Reshaping a nanobody against a Mesorhizobium XRE family regulator

An aspartate in one of the target's helices is the most distinctive residue of this site, because the starting nanobody holds it with the backbone of its CDR2 loop. The target is an XRE family transcriptional regulator from an unclassified Mesorhizobium, possibly just one domain of it. The structures and binding effects described here, however reasonable they look, are computed and have not been measured.

Target sequence: MQSTDIIDTVNAVLRSTRTRQRELAEFCRVTQGHVSKVLSRKVPPSAGLEADLADWLVKADSTATASGSELEEAMSRLRNAPEEHRMHILHILNNLSALV

Starting nanobody: QVQLVETGGGLVQAGGSLRLSCVASGGSSSNIPIGWFRQAPGKERDFVAGILERLQIIYYQDSVKGRFTISRDNAKNTVYLQMNSLKPEDTAVYYCKAILRDEFNPDAFYAVWGRGTLVTVSS

Predicted starting complex, target first:
């Protein structure tokens, strides 16, 4: 498990979830410009902003898709599904892919 | 309903160590994200440390990094905070916090706090 400070962690999670800084700023109820300065370490975060960043990280983690290894395991199970179920499984996957 | 209970607080001299525990129970308590916060008298509640279960990231406030270690035992639904090299400025009530998805609105979240455990670091 990685160990890092909160600013480095927020930057990493924004990148991995492809979240815009404006969305983070709206969550934290500050301007995008202020978030940008904090995330680039030009200004330190207030205690309140740090708490909001921690809350955002938890929400991002709880709504994240399964890890890559979890997804790979799920896909392997689907590929190994009995032949008689494969058309049904394909239809389900096609419907899910239309959501993205 | 999820409940959080902190234990392990107490009085310790500067340079000493304590280990705090946060036990989660009730509801869908397995694998919930839990973090530590603290509040000194007359101050805001400050973030201390957190653990992201799905992303497998541990993160800290800069002032405690290298001195505090957060860890999790999923079998016991318990999150620990090992506090080493304690300083008088670490004196605070320590709280664990979980953020949970609203049962009736899956796009909404709410916080659950523990009762807190007092840590006093004497000089």
């Amino acid at each position: 498990m990685q160990s890092t400070d909160i600013i480095d962690t927020v930057n990493a999670v924004l990148r991995s979830t492809r979240t815009r800084q404006r969305e983070l700023a709206e969550f934290c109820r500050v301007t995008q410009g202020h978030v940008s300065k904090v995330l680039s370490r030009k200004v330190p975060p207030s205690a309140g902003l740090e708490a909001d960043l921690a809350d955002w990280l938890v929400k991002a983690d709880s709504t994240a898709t399964a890890s890559g290894s979890e997804l790979e395991e799920a896909m392997s199970r689907l590929r190994n599904a009995p032949e008689e179920h494969r058309m049904h499984i394909l239809h389900i996957l096609n419907n899910l892919s239309a959501l993205v | 309903q999820v409940q959080l209970v902190e234990t392990g607080g107490g009085l310790v001299q500067a340079g000493g160590s304590l280990r705090l525990s946060c036990v989660a129970s009730g509801g869908s308590s397995s694998n919930i994200p839990i973090g530590w916060f603290r509040q000194a008298p007359g101050k805001e509640r400050d973030f201390v440390a957190g653990i992201l279960e799905r992303l497998q990231i541990i993160y800290y406030q800069d002032s405690v990094k290298g001195r505090f270690t957060i860890s999790r035992d999923n079998a016991k639904n318990t999150v620990y905070l090992q506090m080493n090299s304690l300083k008088p400025e670490d004196t605070a009530v320590y709280y664990c916090k979980a953020i949970l998805r609203d049962e009736f609105n899956p796009d909404a979240f709410y916080a659950v706090w523990g009762r807190g455990t007092l840590v006093t670091v004497s000089s």

Numbering runs sequentially along each chain, without antibody conventions. The aspartate is target Asp61, hydrogen bonded to the backbone of binder Glu53, Arg54 and Leu55. Binder Ile58 and Tyr60 pair with the target's N-terminal strand, while Lys97 in CDR3 forms a salt bridge with target Asp55. All mutations are in the binder, and each mutant is compared with the baseline, the best design so far.

Mutating Leu55 to Arg, Ile57 to Tyr and Phe109 to Gln gives a mutant that ranks far lower. In the baseline these residues rest on target Val13 and Asp61, Thr9, and Lys59, respectively. No reliable pose emerges, so lost nonpolar packing is only a possible cause.

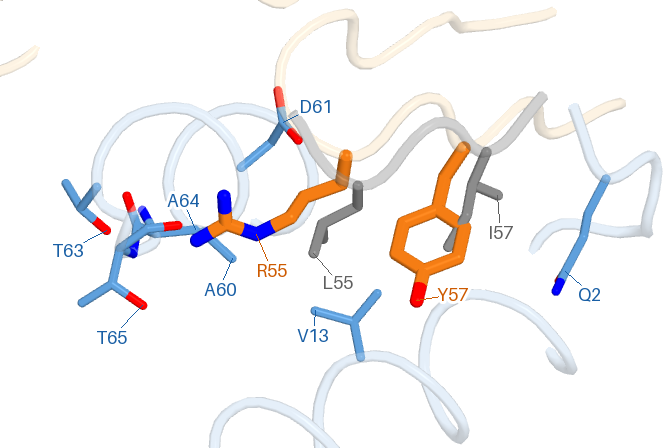
Ile57 to Tyr and Leu55 to Arg, overlaid on the baseline pose near target Val13 and Asp61, with old side chains gray, new ones orange and target residues blue. Here and below, any dashes link polar atoms that lie close in one sampled model; only those that persist from model to model count as bonds in the text.

With Arg54 to Tyr, Ile58 to Met and Tyr59 to Asn, predicted binding is much weaker. The complex cannot be modelled with confidence. Arg54 had reached the backbone of target Ala64, and Ile58 had lain against target Met1. Tyr59 had covered target Ile6, Thr9 and Leu57, a largely nonpolar patch that a small, polar asparagine probably cannot fill.

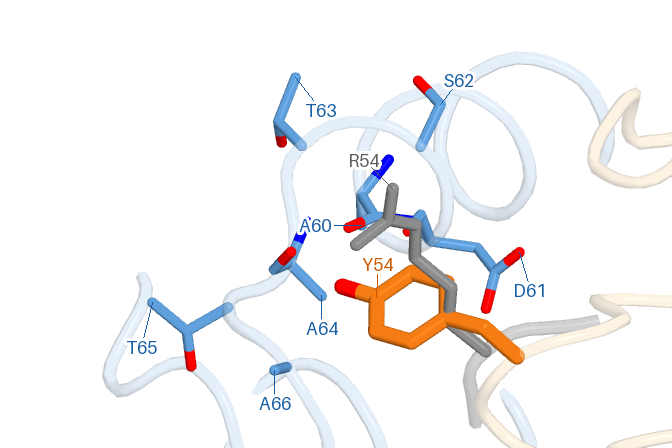
Arg54 to Tyr, overlaid on the baseline pose near target Asp61 and Ala64.

Leu55 to Phe, Ile58 to Phe and Arg101 to Leu leave the ranking essentially unchanged. Phe55 keeps the leucine's contacts and adds target Ala60, and Leu101 settles against target Ser62. Phe58, however, loses the backbone bond to target Thr4. Gains and losses may cancel, and the starting design remains the baseline.

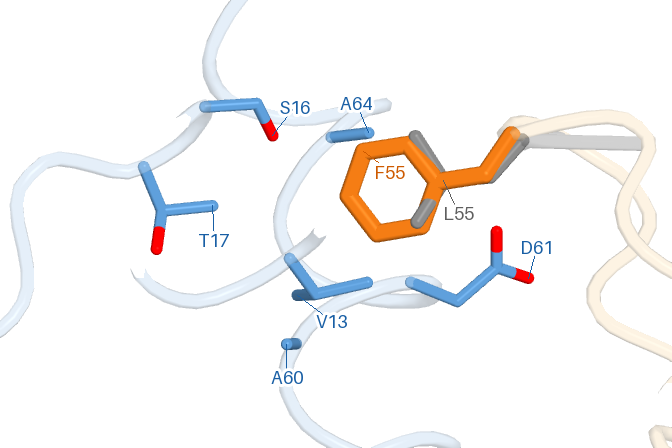
Leu55 to Phe beside target Val13, Ala60 and Asp61.

The combination of Arg54 to Ser, Ile57 to Leu and Ile58 to Leu is expected to reduce affinity sharply. It yields no dependable pose. Serine is too short to reproduce the arginine's reach toward target Ala64, although the two subtler mutations may also contribute.

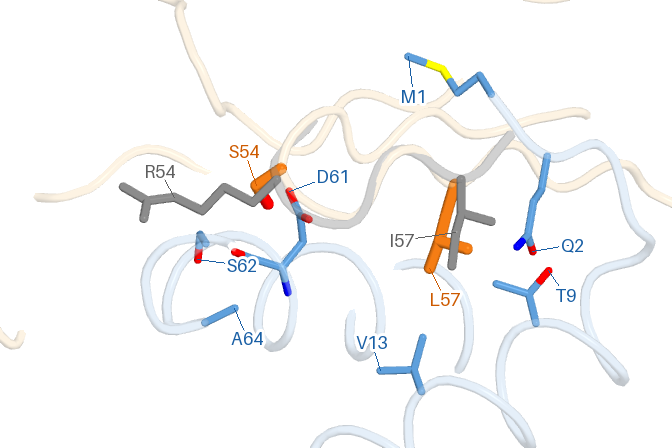
Arg54 to Ser and Ile57 to Leu, overlaid on the baseline pose near target Thr9, Asp61 and Ala64.

A mutant carrying Ile51 to Thr, Arg54 to His and Leu55 to Ile ranks far below the baseline. Its placement on the target is uncertain. Ile51 had no stable contact, but the other two residues held target Asp61. A shorter ring beside a side chain branched near the backbone may disturb that grip.

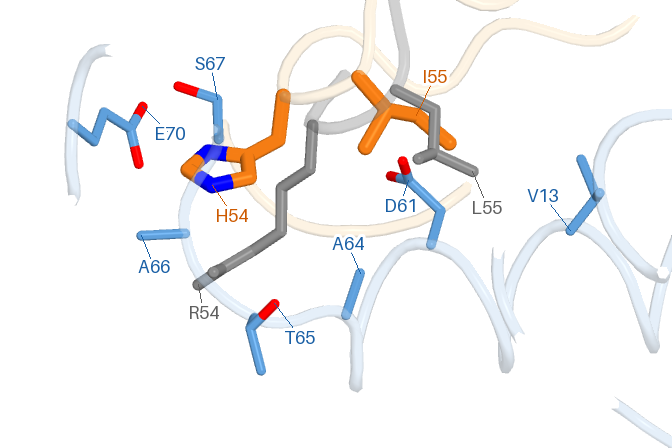
Arg54 to His and Leu55 to Ile, overlaid on the baseline pose near target Val13, Asp61 and Ala64.

With Ile58 to Thr, Ile99 to Phe and Ala111 to Asp, the nanobody is predicted to bind much more tightly. Thr58 keeps the contacts with target Met1 and Thr4 and adds hydrogen bonds to target Gln2, which binder Gln56 now also pairs with. Phe99 stays on target Asp55 and Val58, trading Lys59 for Phe27. Longer strand pairing and aromatic packing plausibly outweigh some lost CDR2 packing and the like charge that Asp111 brings near target Asp55. This mutant becomes the baseline.

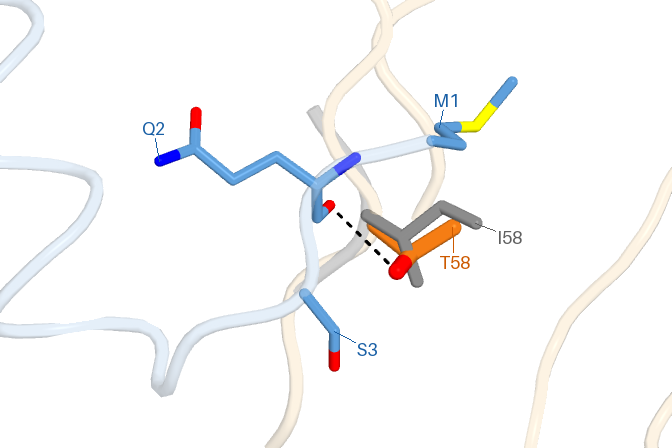
Ile58 to Thr beside target Met1, Gln2 and Ser3.

Gln56 to Gly, Phe109 to Tyr and Asp111 to Gly together rank lower. Tyr109 stays on target Lys59 and gains a hydrogen bond to target Ser62, and Gly111 removes the charge near target Asp55. Gly56, though, gives up target Met1 and Gln2. Glycine's flexibility may loosen the strand pairing enough to offset both apparent benefits.

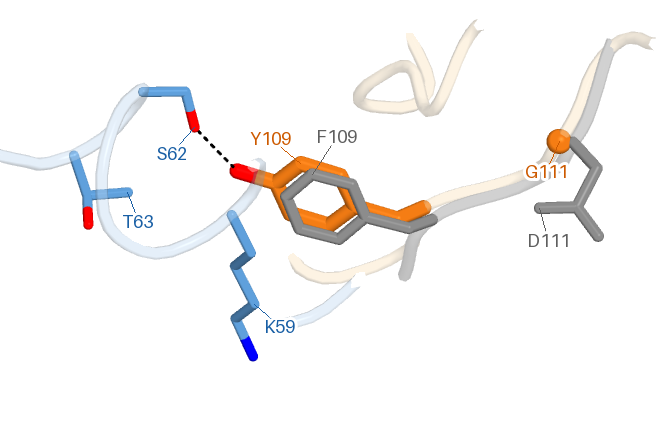
Phe109 to Tyr and Asp111 to Gly near target Lys59 and Ser62, with the old binder overlaid on the new pose.

Predicted affinity falls steeply with Tyr59 to Pro, Lys97 to Phe and Phe109 to Trp. No trustworthy pose is available, but the chemistry suggests reasons. Proline cannot replace the tyrosine's broad cover of target Ile6, Thr9, Ala54 and Leu57, and it may distort the binder's strand. Phe97 cannot form a salt bridge with target Asp55.

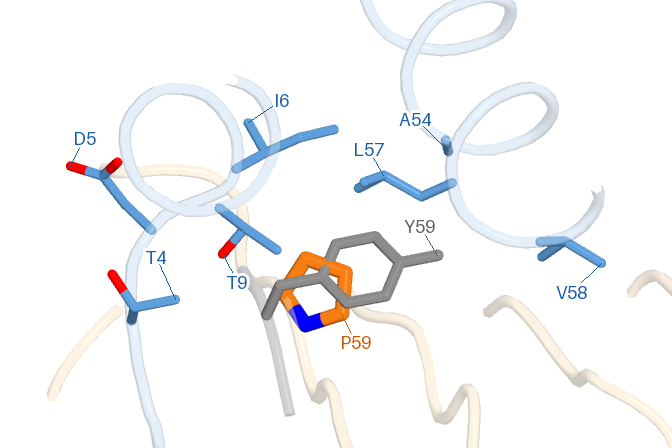
Tyr59 to Pro, overlaid on the baseline pose near target Ile6, Thr9, Ala54 and Leu57.

Gln56 to Arg with Thr58 to Leu is expected to enhance affinity. The backbone bonds to target Gln2 and Thr4 survive, although the threonine's extra hydrogen bond and the packing of residue 56 on target Met1 disappear. Leu58 offers Met1 a nonpolar partner, and binder Leu55 and Ile57 regain target Val13 and Thr9. Better seating of CDR2 may explain the gain, and both mutations enter the baseline.

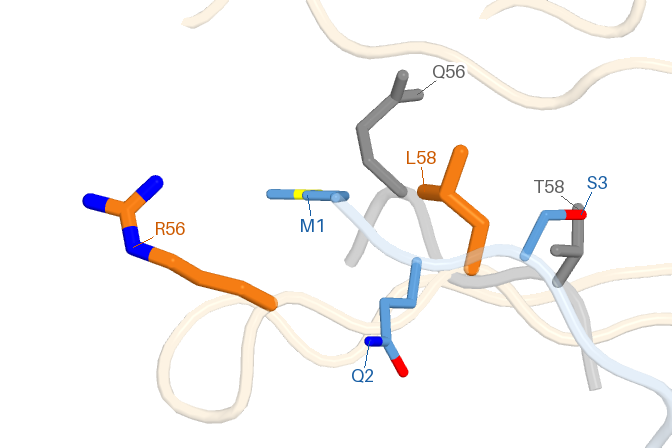
Thr58 to Leu and Gln56 to Arg beside target Met1, Gln2 and Ser3.

The mutant with Ser30 to Asn, Arg56 to Val and Phe109 to Val is predicted to bind far more weakly. Residue 30 has no steady contact in either form. Val56 loses the backbone bond to target Gln2, while Val109 leaves target Lys59 and only grazes Ser62. The shorter side chains appear to loosen CDR2 and CDR3 at once.

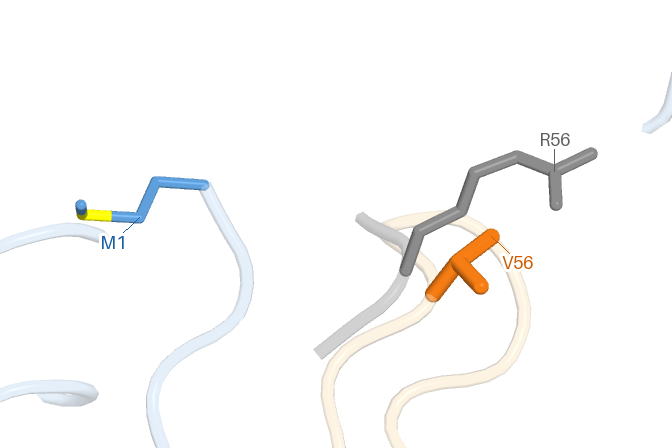
Arg56 to Val near target Met1.

Introducing Ile34 to Met, Phe99 to Trp and Asp111 to Pro makes the design rank higher. Trp99 gives up target Phe27 but lies on Ala54 and Val58 and hydrogen bonds to Asp55, as an indole can and a phenyl ring cannot. Pro111 removes the like charge near that aspartate, and Met34 makes no lasting contact. Binder Phe109 now packs on target Val58 and Ser62. All three mutations pass into the baseline.

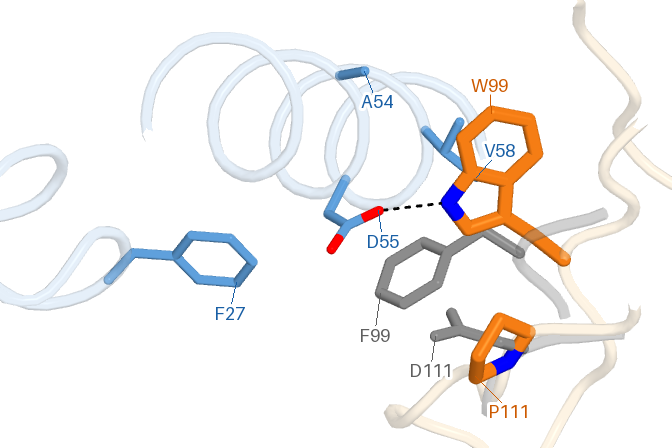
Phe99 to Trp and Asp111 to Pro, with target Phe27, Ala54, Asp55 and Val58.

Arg54 to Ser, Arg56 to Thr and Phe109 to Met lower the ranking greatly. Ser54 keeps its backbone bond to target Asp61 but loses the arginine's packing and its bonds to the backbone of target Ser62 and Ala64. Binder Leu55 also releases Asp61, Thr56 loses target Gln2, and Met109 retains only target Val58. The long Arg54 side chain may therefore help seat its neighbors as well.

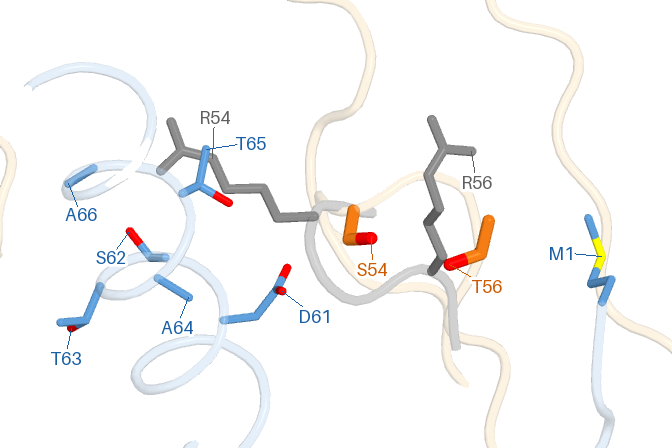
Arg54 to Ser and Arg56 to Thr, with target Met1, Asp61, Ser62 and Ala64.

Pairing Ile51 to Tyr with Tyr59 to Arg is expected to reduce affinity severely. Tyr51 loses the isoleucine's contact with target Met1. Arg59 still reaches target Ile6, Thr9 and Leu57, but both it and binder Trp99 lose target Ala54. A flexible, charged side chain probably suits this patch less well than an aromatic ring.

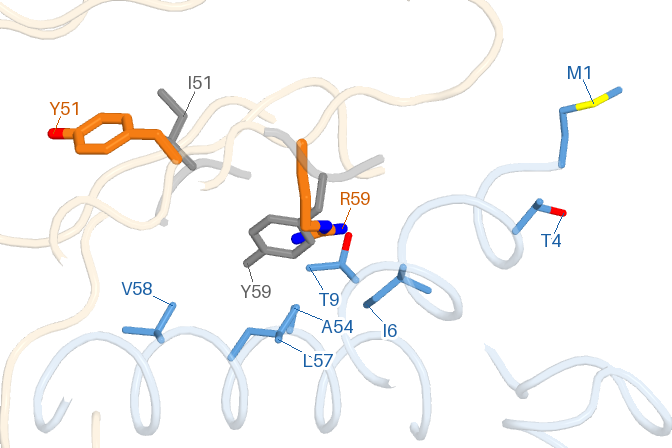
Tyr59 to Arg and Ile51 to Tyr, with target Met1, Ile6, Thr9, Ala54 and Leu57.

Ile57 to Leu, Leu58 to Ile and Phe109 to Arg produce a far lower rank. Leu57 only brushes target Thr9, and binder residues 56 and 58 both lose their backbone bonds to target Gln2. Arg109 keeps target Val58 but not Ser62. Even exchanges between isomers may shift strand pairing, though the new charge could share the blame.

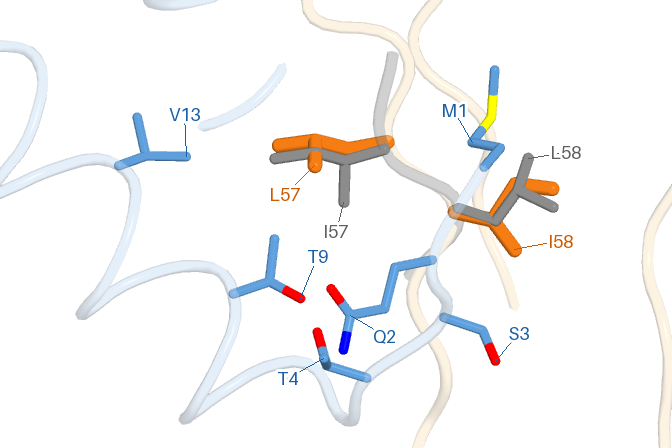
Leu58 to Ile and Ile57 to Leu, with target Met1, Gln2, Thr4 and Thr9.

With Glu53 to Phe, Leu58 to Thr and Ala108 to Val, the mutant is predicted to bind more weakly. Phe53 keeps the backbone bond to target Asp61, Thr58 adds a hydrogen bond to target Gln2, and Val108 stays clear of the target. The contacts do not explain this decline.

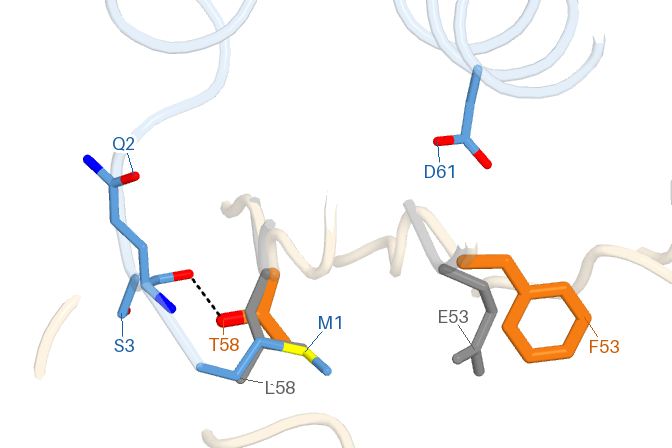
Leu58 to Thr and Glu53 to Phe, with target Met1, Gln2 and Asp61.

Trp99 to Phe together with Pro111 to Asp ranks lower. Phe99 recovers target Phe27 but loses Ala54 and the hydrogen bond to Asp55, and Asp111 again places a negative charge near that aspartate. Because Met34 remains, the comparison supports Trp99 and Pro111 as a pair without separating their effects.

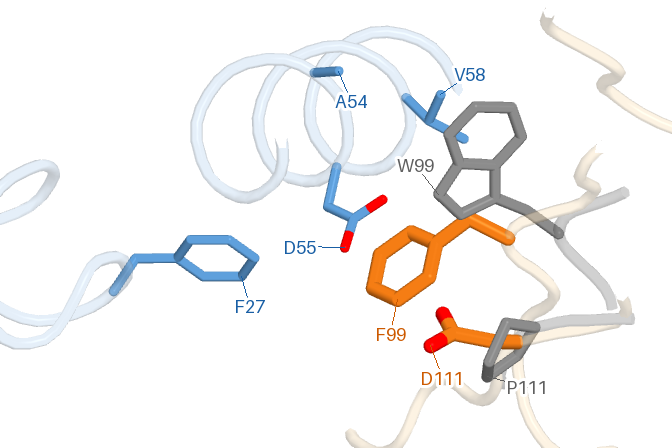
Trp99 to Phe and Pro111 to Asp, with target Phe27, Ala54, Asp55 and Val58.

Leu55 to Phe, Trp99 to Phe and Asp107 to Gly are expected to reduce affinity. Phe55 trades target Ala64 for Ala60, and residue 107 only skims target Lys59 in either form. Phe99 again loses target Ala54 and the bond to Asp55, while binder Phe109 slips off target Val58. Since Phe55 appeared earlier in a neutral mutant, losing the tryptophan is the likelier cause, though it is not isolated.

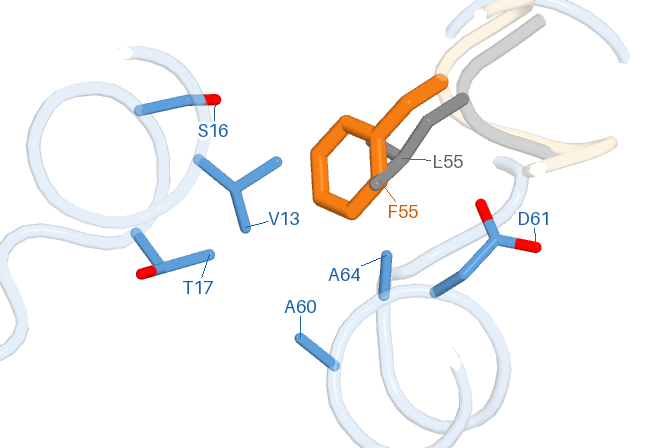
Leu55 to Phe beside target Val13, Ala60, Asp61 and Ala64.

The best design overall carries Ile34 to Met, Gln56 to Arg, Ile58 to Leu, Ile99 to Trp and Ala111 to Pro. It ranks far above the starting nanobody, and its interface is predicted with confidence.

Final nanobody: QVQLVETGGGLVQAGGSLRLSCVASGGSSSNIPMGWFRQAPGKERDFVAGILERLRILYYQDSVKGRFTISRDNAKNTVYLQMNSLKPEDTAVYYCKAWLRDEFNPDAFYPVWGRGTLVTVSS

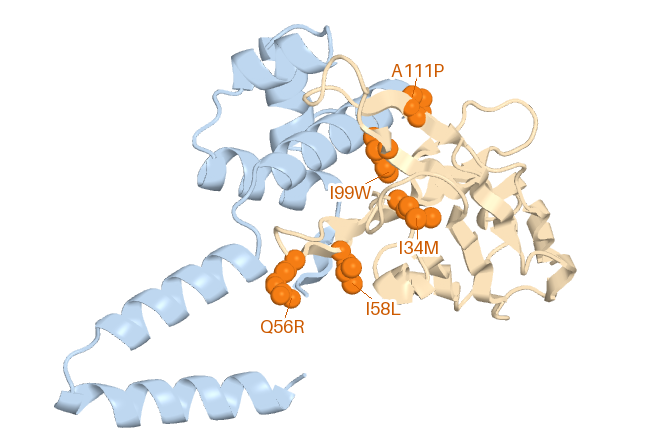
The final complex, with the target pale blue, the binder pale orange and side chains that differ from the start as orange spheres.

The predictions favor a binder that grips target Asp61 with the backbone of residues 53 to 55 and extends Arg54 toward target Ser62 and Ala64. Along the target's N-terminal strand, they favor a long side chain at binder position 56 and leucine at 58, with backbone pairing that reaches target Gln2. The helical surface appears to suit nonpolar and aromatic partners: binder Leu55 on target Val13, Ile57 on Thr9, Tyr59 on Ile6 and Leu57, and Trp99 and Phe109 on Val58. Target Asp55 is best served by binder Lys97 and the Trp99 indole, with no acidic residue at binder position 111.

Mutations to avoid include glycine, valine or threonine at binder position 56 and replacements of binder Arg54, Ile57, Tyr59 or Phe109. Every mutant containing one of these ranks lower, although each also carries other mutations, so the individual preferences remain inferences.